# Side-chain edits in a nanobody against the SWI3B SWIRM domain

The target is the SWIRM domain of SWI3B, a subunit of the SWI/SNF complex of Arabidopsis thaliana.

Target sequence: IHVPSYSSWFSWTDINDCEVRSLPEFFDSRSSSKNPKFYLYLRNSIIKQYRDDHPRKISFTDVRRTLVSDVVSIRRVFDFLDSWGLINYNSSASAKPL

Starting nanobody, numbered sequentially along the chain: EVQLVESGGGLVKPGGSLRLSCAASGFTVSKQMLFWFRQAPGKEREFVSAITRRGNTFYADSVKGRFTISRDNAKNSLYLQMNSLRAEDTAVYYCVTLYFPDDQPYQYWGQGTLVTVSS

Modelled complex:
């Protein structure tokens, strides 16, 4: 699986500062349901689902069918992963970011 | 074969302190993110604290400034120092990790240790 060089910080077992900065709702403890453990589970589940069906792109709807979590959290993490090329990245023809 | 065993719970008066321990086996604590969760009677499990592999820590607002998460790699253990305890801290406390042996996230929870804060 190819990821962009600017996403080399990714680790299945850890959370990088850029994730905290971009998705603070999982780390600021404003909600008991949004916490670092939930984020780690959600992030890895989305990436795993994408990699299991690689090279097919994964849609937000695909993720919603398999993950039982609030839609807003799924959307936020999905869009973050997409913007970093951790999902739906094609090294020979880069997808345009939104 | 992943196991987490909590200890150190007990009865304490408001304003008191306790230190919870979690002995891990089947994995190395420095290689995983680790969490403390708690469950008060009649309530859902709630996040308390987390420590990343690099040592960054996170806390629920309700415990910030009072609780400190740490780990000891030599003893393969996780700790929660709880100071200035309040009645609302009464709960069963759980040590938790996510383990990814085949890129599948497994949740591992200890048996829990009861903390009672009461005058």
């Amino acid at each position: 699986i190819h990821v962009p060089s600017y996403s080399s910080w990714f680790s299945w077992t850890d959370i990088n500062d850029c994730e905290v900065r971009s998705l603070p709702e999982f780390f600021d403890s404003r909600s008991s349901s949004k916490n670092p453990k939930f984020y780690l589970y959600l992030r890895n589940s989305i990436i795993k689902q994408y990699r299991d069906d690689h090279p097919r792109k994964i849609s937000f709807t695909d993720v919603r069918r398999t993950l039982v979590s609030d839609v807003v959290s799924i959307r936020r993490v999905f869009d973050f992963l997409d913007s970093w090329g951790l999902i739906n990245y094609n090294s020979s023809a880069s997808a345009k970011p939104l | 074969e992943v196991q987490l065993v909590e200890s150190g719970g007990g009865l304490v008066k408001p304003g008191g302190s306790l230190r919870l321990s979690c002995a891990a086996s089947g994995f190395t604590v420095s290689k995983q993110m680790l969490f403390w969760f708690r469950q008060a009677p009649g309530k859902e499990r709630e996040f308390v604290s987390a420590i990343t592999r690099r040592g960054n820590t996170f806390y629920a607002d309700s415990v910030k400034g009072r609780f400190t998460i740490s780990r000891d790699n030599a003893k393969n253990s996780l700790y929660l120092q709880m100071n200035s305890l309040r009645a609302e801290d009464t709960a069963v406390y759980y040590c938790v990790t996510l383990y990814f042996p085949d890129d599948q996230p497994y949740q591992y929870w200890g048996q829990g240790t009861l903390v009672t804060v009461s005058s």

All structures here are computed models, and all binding outcomes are predictions drawn from them, not measurements.

## Round 1

The starting nanobody, the first reference, receives three edits: arginine 54 to lysine in CDR2, and aspartate 102 to glycine and aspartate 103 to glutamate in CDR3. Predicted affinity falls sharply, and the edits are dropped.

In the reference, Arg54 grazes target Asp14 and Asn16, Asp103 rests against target Lys48, and Asp102 has no stable partner. The variant cannot be placed reliably on the target, so contacts do not explain the loss.

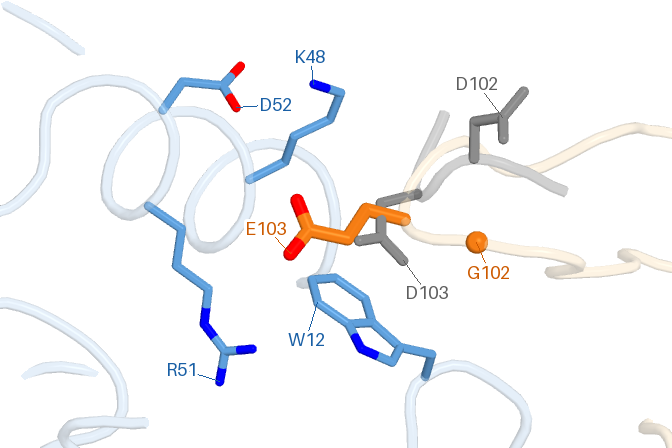
Aspartate 103 to glutamate and aspartate 102 to glycine, with old side chains gray, new ones orange, and target Trp12, Lys48, Arg51 and Asp52 blue. Each close-up shows one of several predicted models, with close polar atoms joined by dashes; some don't hold up in repeat predictions, and the text doesn't count them.

## Round 2

CDR3 changes glutamine 104 to glutamate, proline 105 to valine and glutamine 107 to aspartate. The variant is predicted to bind far more tightly and becomes the reference.

Where Gln107 hydrogen-bonds to target Lys37, Asp107 forms a salt bridge. Val105 keeps the proline's contact with target Tyr41, and Glu104, like the glutamine, only brushes target Lys48. Pairing the charge of a lysine surrounded by nonpolar binder residues plausibly helps, though no edit is tested alone.

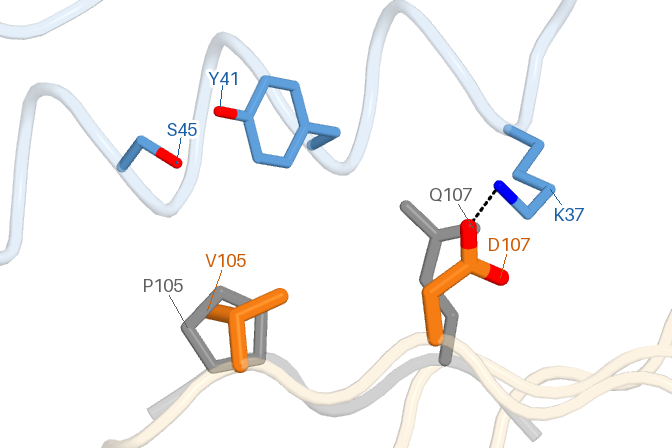
Glutamine 107 to aspartate and proline 105 to valine, with target Lys37, Tyr41 and Ser45.

## Round 3

Lysine 31 to threonine in CDR1 joins aspartate 103 to tyrosine and aspartate 107 to asparagine. The predicted effect is negative, and the reference stands.

Thr31 and Tyr103 gain backbone hydrogen bonds with target Thr13 and Lys48, respectively, but Asn107 reduces the salt bridge with target Lys37 to a hydrogen bond. Asparagine has nearly the shape of aspartate, so the missing charge is a likely contributor.

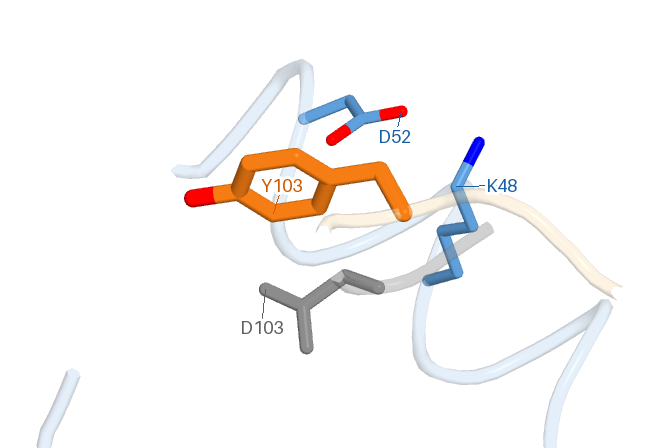
Aspartate 103 to tyrosine, with target Lys48 and Asp52.

## Round 4

The edits are glutamine 32 to tyrosine in CDR1, arginine 54 to serine and aspartate 103 to glutamate. The set is predicted to be harmless but is not kept.

Tyr32 lies more fully against target Thr13. Ser54, however, gives up the arginine's salt bridge with target Asp14, and Glu103 approaches the like charge of target Asp52. Gains and losses may cancel.

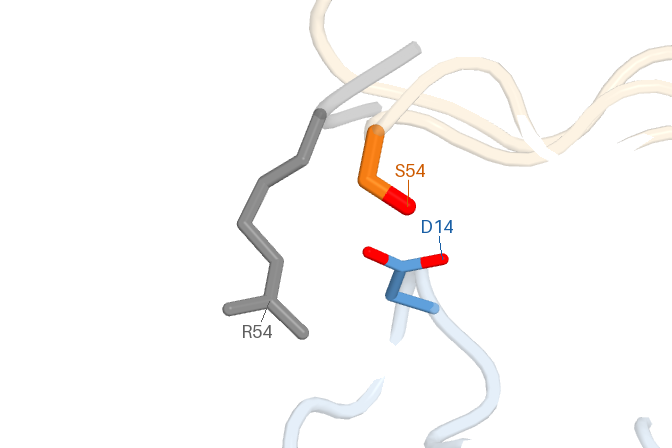
Arginine 54 to serine, with target Asp14.

## Round 5

Aspartate 103 to glutamate is now made alone. Predicted affinity holds about level, and the reference keeps aspartate.

The longer side chain leaves target Lys48 to touch target Trp12 and form a salt bridge with target Arg51. A new ion pair thus need not be a gain, perhaps because both charges must shed water. The result also suggests that the loss in round 1 involves the other edits or their combination with this one.

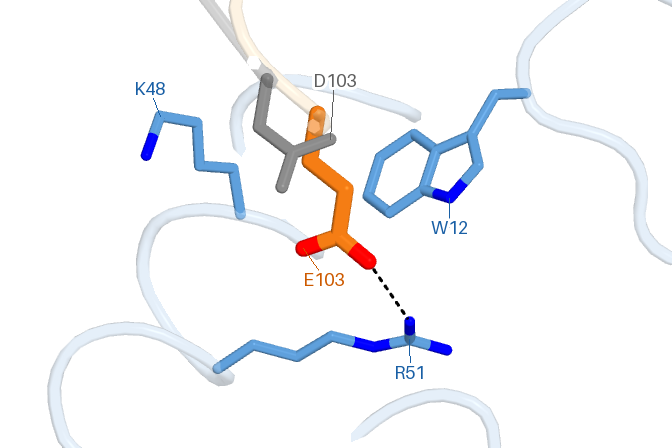
Aspartate 103 to glutamate, with target Trp12, Lys48 and Arg51.

## Round 6

Methionine 33 to tyrosine and phenylalanine 35 to glutamate in CDR1 accompany arginine 53 to tyrosine in CDR2. Together they are predicted to be very harmful and are discarded.

In the reference, Met33 contacts target Ile15 and Leu40, Phe35 lies against target Lys37, and Arg53 bonds backbone to backbone with target Thr13. The variant yields no dependable complex. Rigid bulk and a carboxylate may fit poorly among these largely nonpolar contacts.

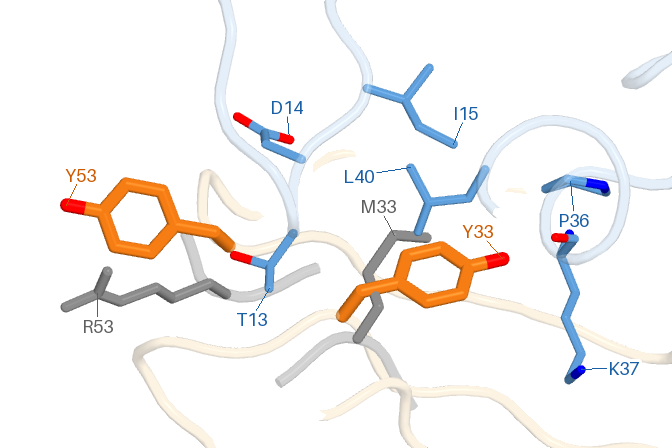
Methionine 33 to tyrosine and arginine 53 to tyrosine, with target Thr13, Ile15, Lys37 and Leu40.

## Round 7

The only edit is methionine 33 to threonine. Predicted affinity rises, making this the new reference.

Thr33 loses target Ile15 but still touches target Leu40, and it hydrogen-bonds to the backbone of target Thr13 through both its own backbone and its hydroxyl. Binder Lys31 and Gln32 also engage that residue. The shorter side chain appears to let CDR1 settle against the target loop.

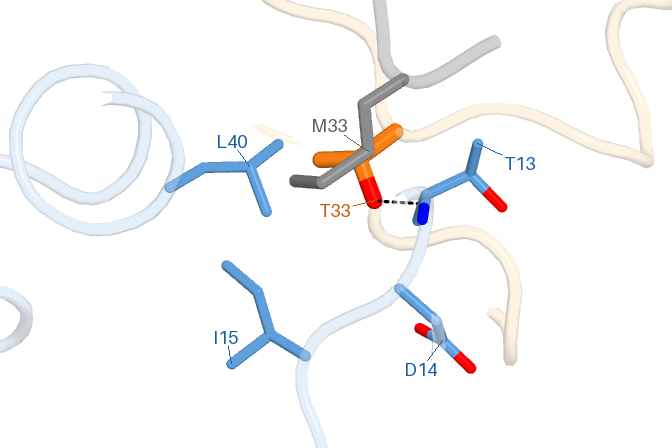
Methionine 33 to threonine, with target Thr13, Asp14, Ile15 and Leu40.

## Round 8

This round combines threonine 33 to methionine, arginine 54 to alanine and aspartate 107 to glutamate. The predicted effect is neutral, leaving the reference in place.

Met33 retains the backbone pairing with target Thr13 and reaches target Ile15, while Ala54 lets go of target Asp14. Glu107 preserves the salt bridge with target Lys37, suggesting that either acid serves. The contacts do not clearly show why undoing round 7 costs so little here.

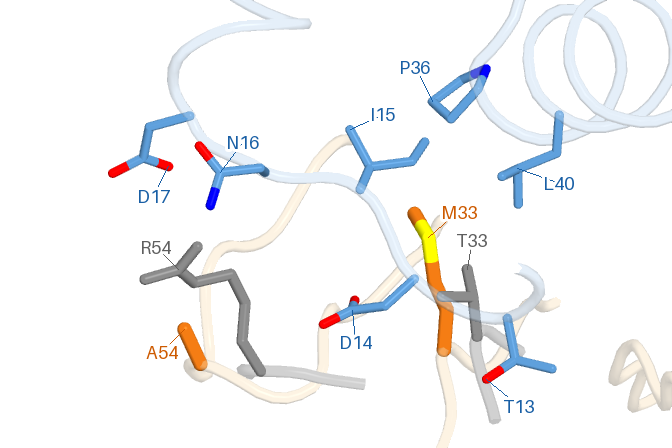
Threonine 33 to methionine and arginine 54 to alanine, with target Thr13, Asp14 and Ile15.

## Round 9

In CDR2, phenylalanine 58 to methionine is tried alone. The variant is predicted to bind more weakly, so phenylalanine stays.

Its ring spans a hydrophobic patch formed by target Val20, Phe27 and Pro36. Methionine keeps the last two but misses the valine. A flexible chain probably covers this surface less well than a broad, rigid ring.

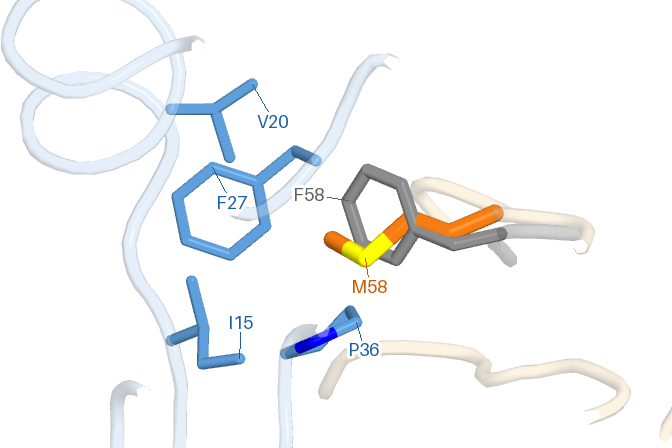
Phenylalanine 58 to methionine, with target Ile15, Val20, Phe27 and Pro36.

## Round 10

Threonine 33 to arginine comes with glutamate 104 to tryptophan and aspartate 107 to tyrosine. Predicted affinity decreases steeply, and none is retained.

In the current reference, Glu104 and Asp107 form salt bridges with target Lys48 and Lys37, respectively. The edits remove both acids and replace the compact Thr33 with a long cation. Any of these could matter, but the variant's placement is too uncertain to tell.

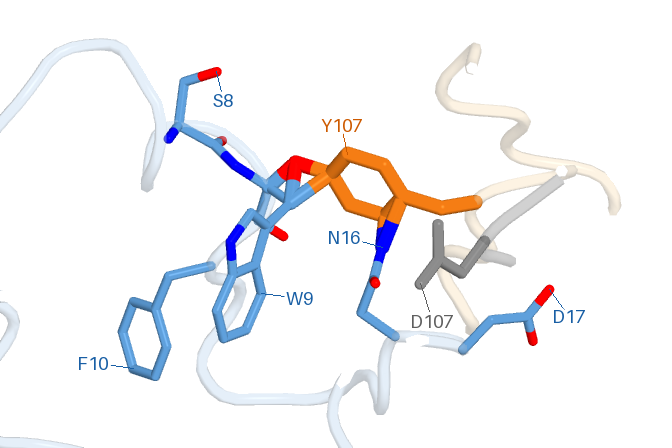
Aspartate 107 to tyrosine, with the old binder laid onto the new pose, and target Ser8, Trp9, Phe10, Asn16 and Asp17.

## Round 11

The edits are threonine 33 to tryptophan, arginine 54 to leucine and glutamate 104 to glutamine. They are predicted to be harmful and are set aside.

Trp33 covers target Ile15, Pro36 and Leu40 and still hydrogen-bonds to target Thr13, but the backbone pairing disappears. Leu54 scarcely reaches target Asp14, and Gln104 touches target Lys48 without a salt bridge. The extra nonpolar contact seemingly fails to repay these polar losses.

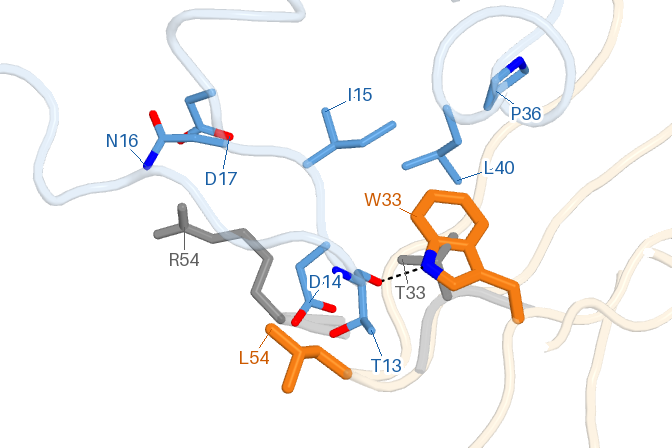
Threonine 33 to tryptophan and arginine 54 to leucine, with target Thr13, Asp14, Ile15, Pro36 and Leu40.

## Round 12

Threonine 33 to glutamate is combined with two CDR3 edits, phenylalanine 100 to glutamine and glutamate 104 to tryptophan. The predicted effect is strongly negative, and the reference is unchanged.

No trustworthy binding geometry emerges. The edits remove the hydroxyl bonded to target Thr13, the ring lying against target Trp12, Thr13, Leu40 and Asn44, and the acid paired with target Lys48. Glu33 might also be repelled by target Asp14.

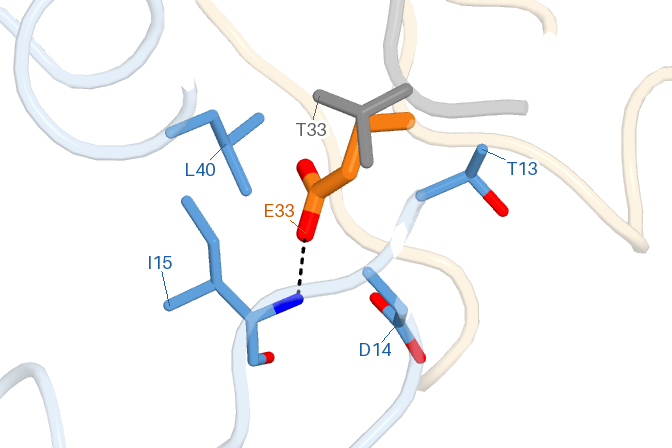
Threonine 33 to glutamate, with target Thr13, Asp14, Ile15 and Leu40.

## Round 13

Threonine 33 to arginine and phenylalanine 35 to leucine are joined by asparagine 56 to histidine in CDR2. This variant is predicted to bind far more weakly and is dropped.

The reference sets Phe35 against Pro36, Lys37 and Leu40 of a target helix, and Asn56 hydrogen-bonds to target Asp17. The new contacts cannot be modeled with confidence. Arg33, shared with round 10, is a suspect, but is not isolated in either round.

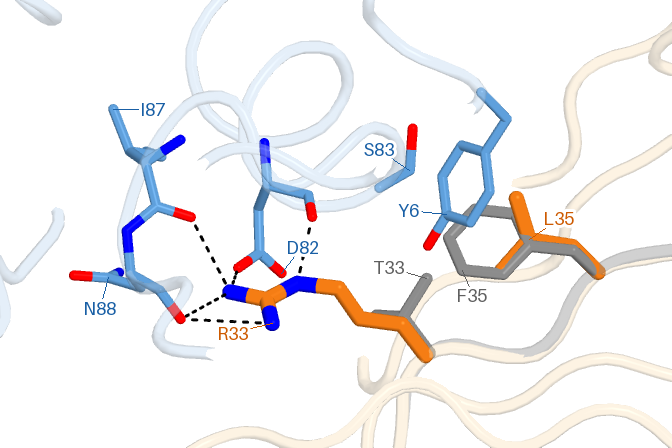
Threonine 33 to arginine and phenylalanine 35 to leucine, with the old binder laid onto the new pose, and target Tyr6, Asp82 and Ile87.

## Round 14

Threonine 33 to leucine is the sole edit. It is predicted to be harmless, and the reference keeps threonine.

Leucine exchanges the hydrogen bonds to target Thr13 for simple packing and maintains contact with target Leu40. A moderately sized aliphatic group can apparently make up for the hydroxyl.

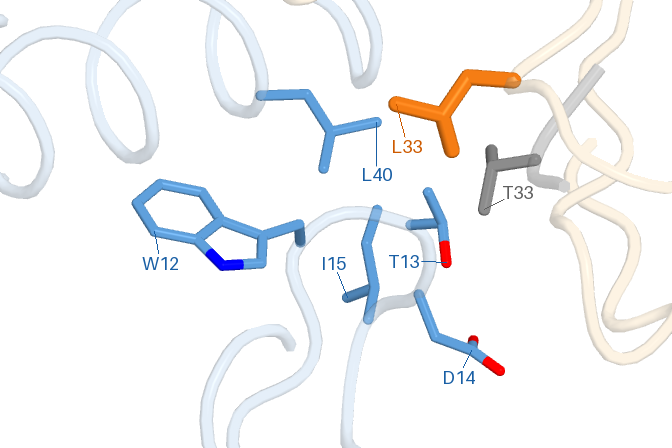
Threonine 33 to leucine, with target Thr13, Ile15 and Leu40.

## Round 15

Each CDR takes an edit: phenylalanine 35 to tryptophan, tyrosine 59 to leucine and valine 105 to tyrosine. Predicted affinity is essentially unchanged, and none carries forward.

Trp35 keeps the phenylalanine's contacts and adds target Ile15. Leu59 preserves a backbone hydrogen bond to target Ser29, which should depend little on the side chain. Tyr105 trades target Tyr41 for target Trp12 and Lys48. There seems to be room for the larger rings, without a net reward.

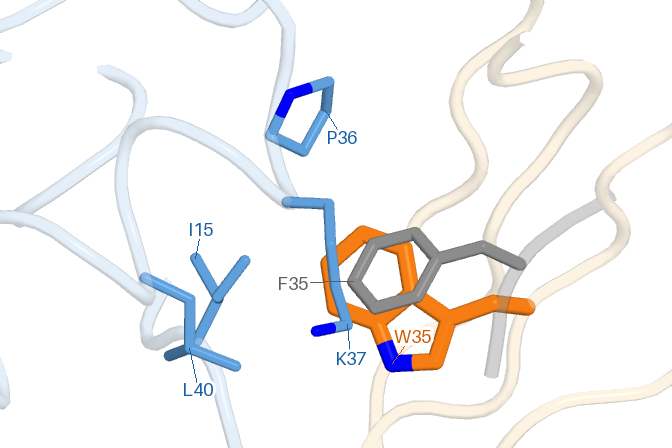
Phenylalanine 35 to tryptophan, with target Ile15, Pro36, Lys37 and Leu40.

## Round 16

The edits are threonine 33 to methionine, asparagine 56 to threonine and phenylalanine 100 to alanine. Predicted affinity increases, and all three enter the reference.

Met33 keeps the backbone pairing with target Thr13 and lies against target Asp14 and Ile15. Thr56 loses the hydrogen bond to target Asp17, and Ala100 retains only target Trp12. Meanwhile, binder Leu98 reaches target Thr13 and binder Val105 reaches target Trp12.

Removing the ring may let CDR3 settle differently, but the contacts do not fully explain the gain. Given round 7, methionine alone is an unlikely cause.

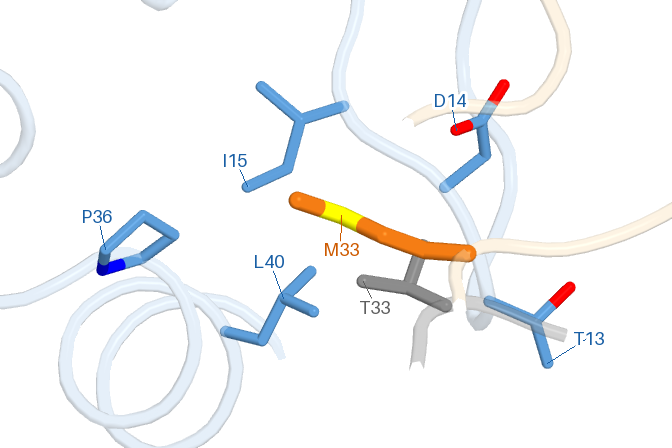
Threonine 33 to methionine, with target Thr13, Asp14, Ile15 and Leu40.

## Round 17

Glutamine 32 to serine, methionine 33 to isoleucine and alanine 100 to asparagine are made together. Their predicted effect is neutral, so the reference holds.

Ser32 hydrogen-bonds to target Thr13 where glutamine rests against it. Ile33 keeps the methionine's contacts and adds target Leu40. Asn100 still touches target Trp12, although binder Asp103 loses it. These modest exchanges appear to balance.

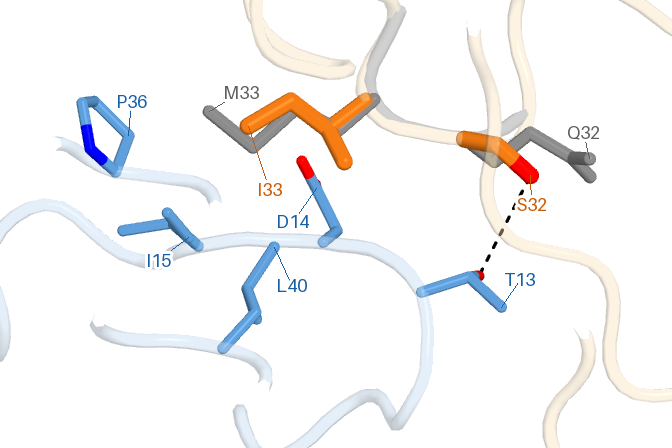
Methionine 33 to isoleucine and glutamine 32 to serine, with target Thr13, Asp14, Ile15 and Leu40.

## Round 18

Methionine 33 to arginine and phenylalanine 58 to arginine accompany leucine 98 to glutamine in CDR3. Predicted affinity falls a long way, and the edits are discarded.

The original side chains cover much of the target's nonpolar surface: Met33 meets target Ile15, Phe58 the patch around target Phe27, and Leu98 target Thr13, Lys37 and Leu40. Charged or polar groups would probably be costly to bury there, though the variant gives no reliable complex to inspect.

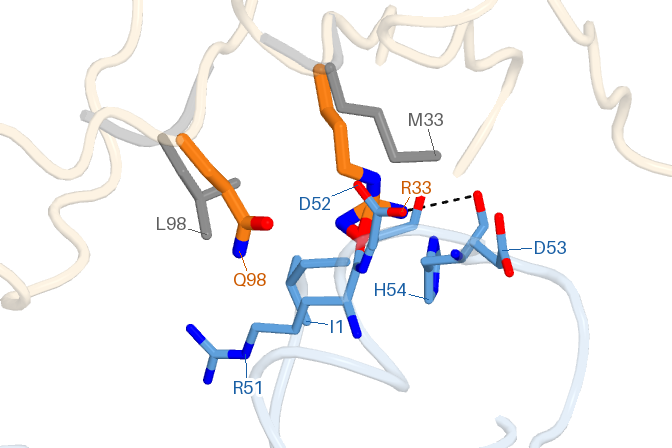
Methionine 33 to arginine and leucine 98 to glutamine, with the old binder laid onto the new pose, and target Arg51, Asp52, Asp53 and His54.

## Round 19

The edits are phenylalanine 58 to tyrosine, valine 105 to leucine and aspartate 107 to tyrosine. The combination is predicted to be very harmful and is not adopted.

Tyr58 gains a hydrogen bond to target Asp17 but leaves target Phe27 and Pro36. Leu105 shifts from target Trp12 to target Leu40 and Asn44, and Tyr107 touches target Lys37 without pairing its charge. Binder Met33 and Phe35 also lose contacts, suggesting a disturbance across the interface.

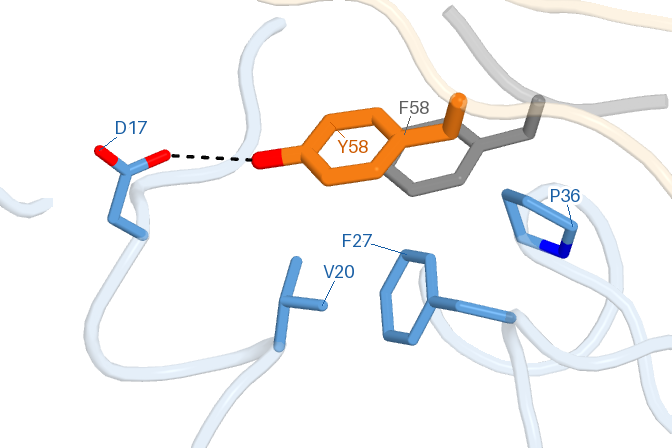
Phenylalanine 58 to tyrosine, with target Asp17, Val20, Phe27 and Pro36.

## What the predictions favor

The best design overall is that of round 16, predicted to bind far more tightly than the start through a confidently modeled interface. It differs from the start by Thr56, Ala100, Glu104, Val105 and Asp107.

Final sequence: EVQLVESGGGLVKPGGSLRLSCAASGFTVSKQMLFWFRQAPGKEREFVSAITRRGTTFYADSVKGRFTISRDNAKNSLYLQMNSLRAEDTAVYYCVTLYAPDDEVYDYWGQGTLVTVSS

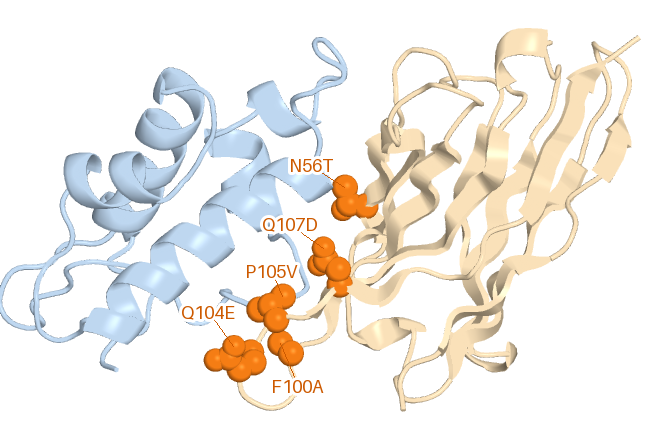
The whole final complex, with the target pale blue, the binder pale orange and side chains that differ from the start as orange spheres.

The predictions favor acids in CDR3 facing the target's lysines: aspartate or glutamate at 107 for target Lys37 and, less certainly, glutamate at 104 for target Lys48. Every variant that removes either acid fares worse, although each carries other edits too.

They also favor a nonpolar center. Phenylalanine at 58 suits target Val20, Phe27 and Pro36, while an aromatic ring at 35 and leucine at 98 cover the helix around target Lys37 and Leu40. Position 33, beside target Thr13 and Ile15, accepts an uncharged residue of modest size: threonine, methionine, leucine or isoleucine. Position 100 needs no large ring, and 103 takes either acid.

The choices to avoid, judged mostly from combined edits, are a charge or a large ring at 33, a charged or polar replacement at 35, 58 or 98, and loss of the acids at 104 and 107. Additional contacts elsewhere are not, by themselves, a sign of higher predicted affinity.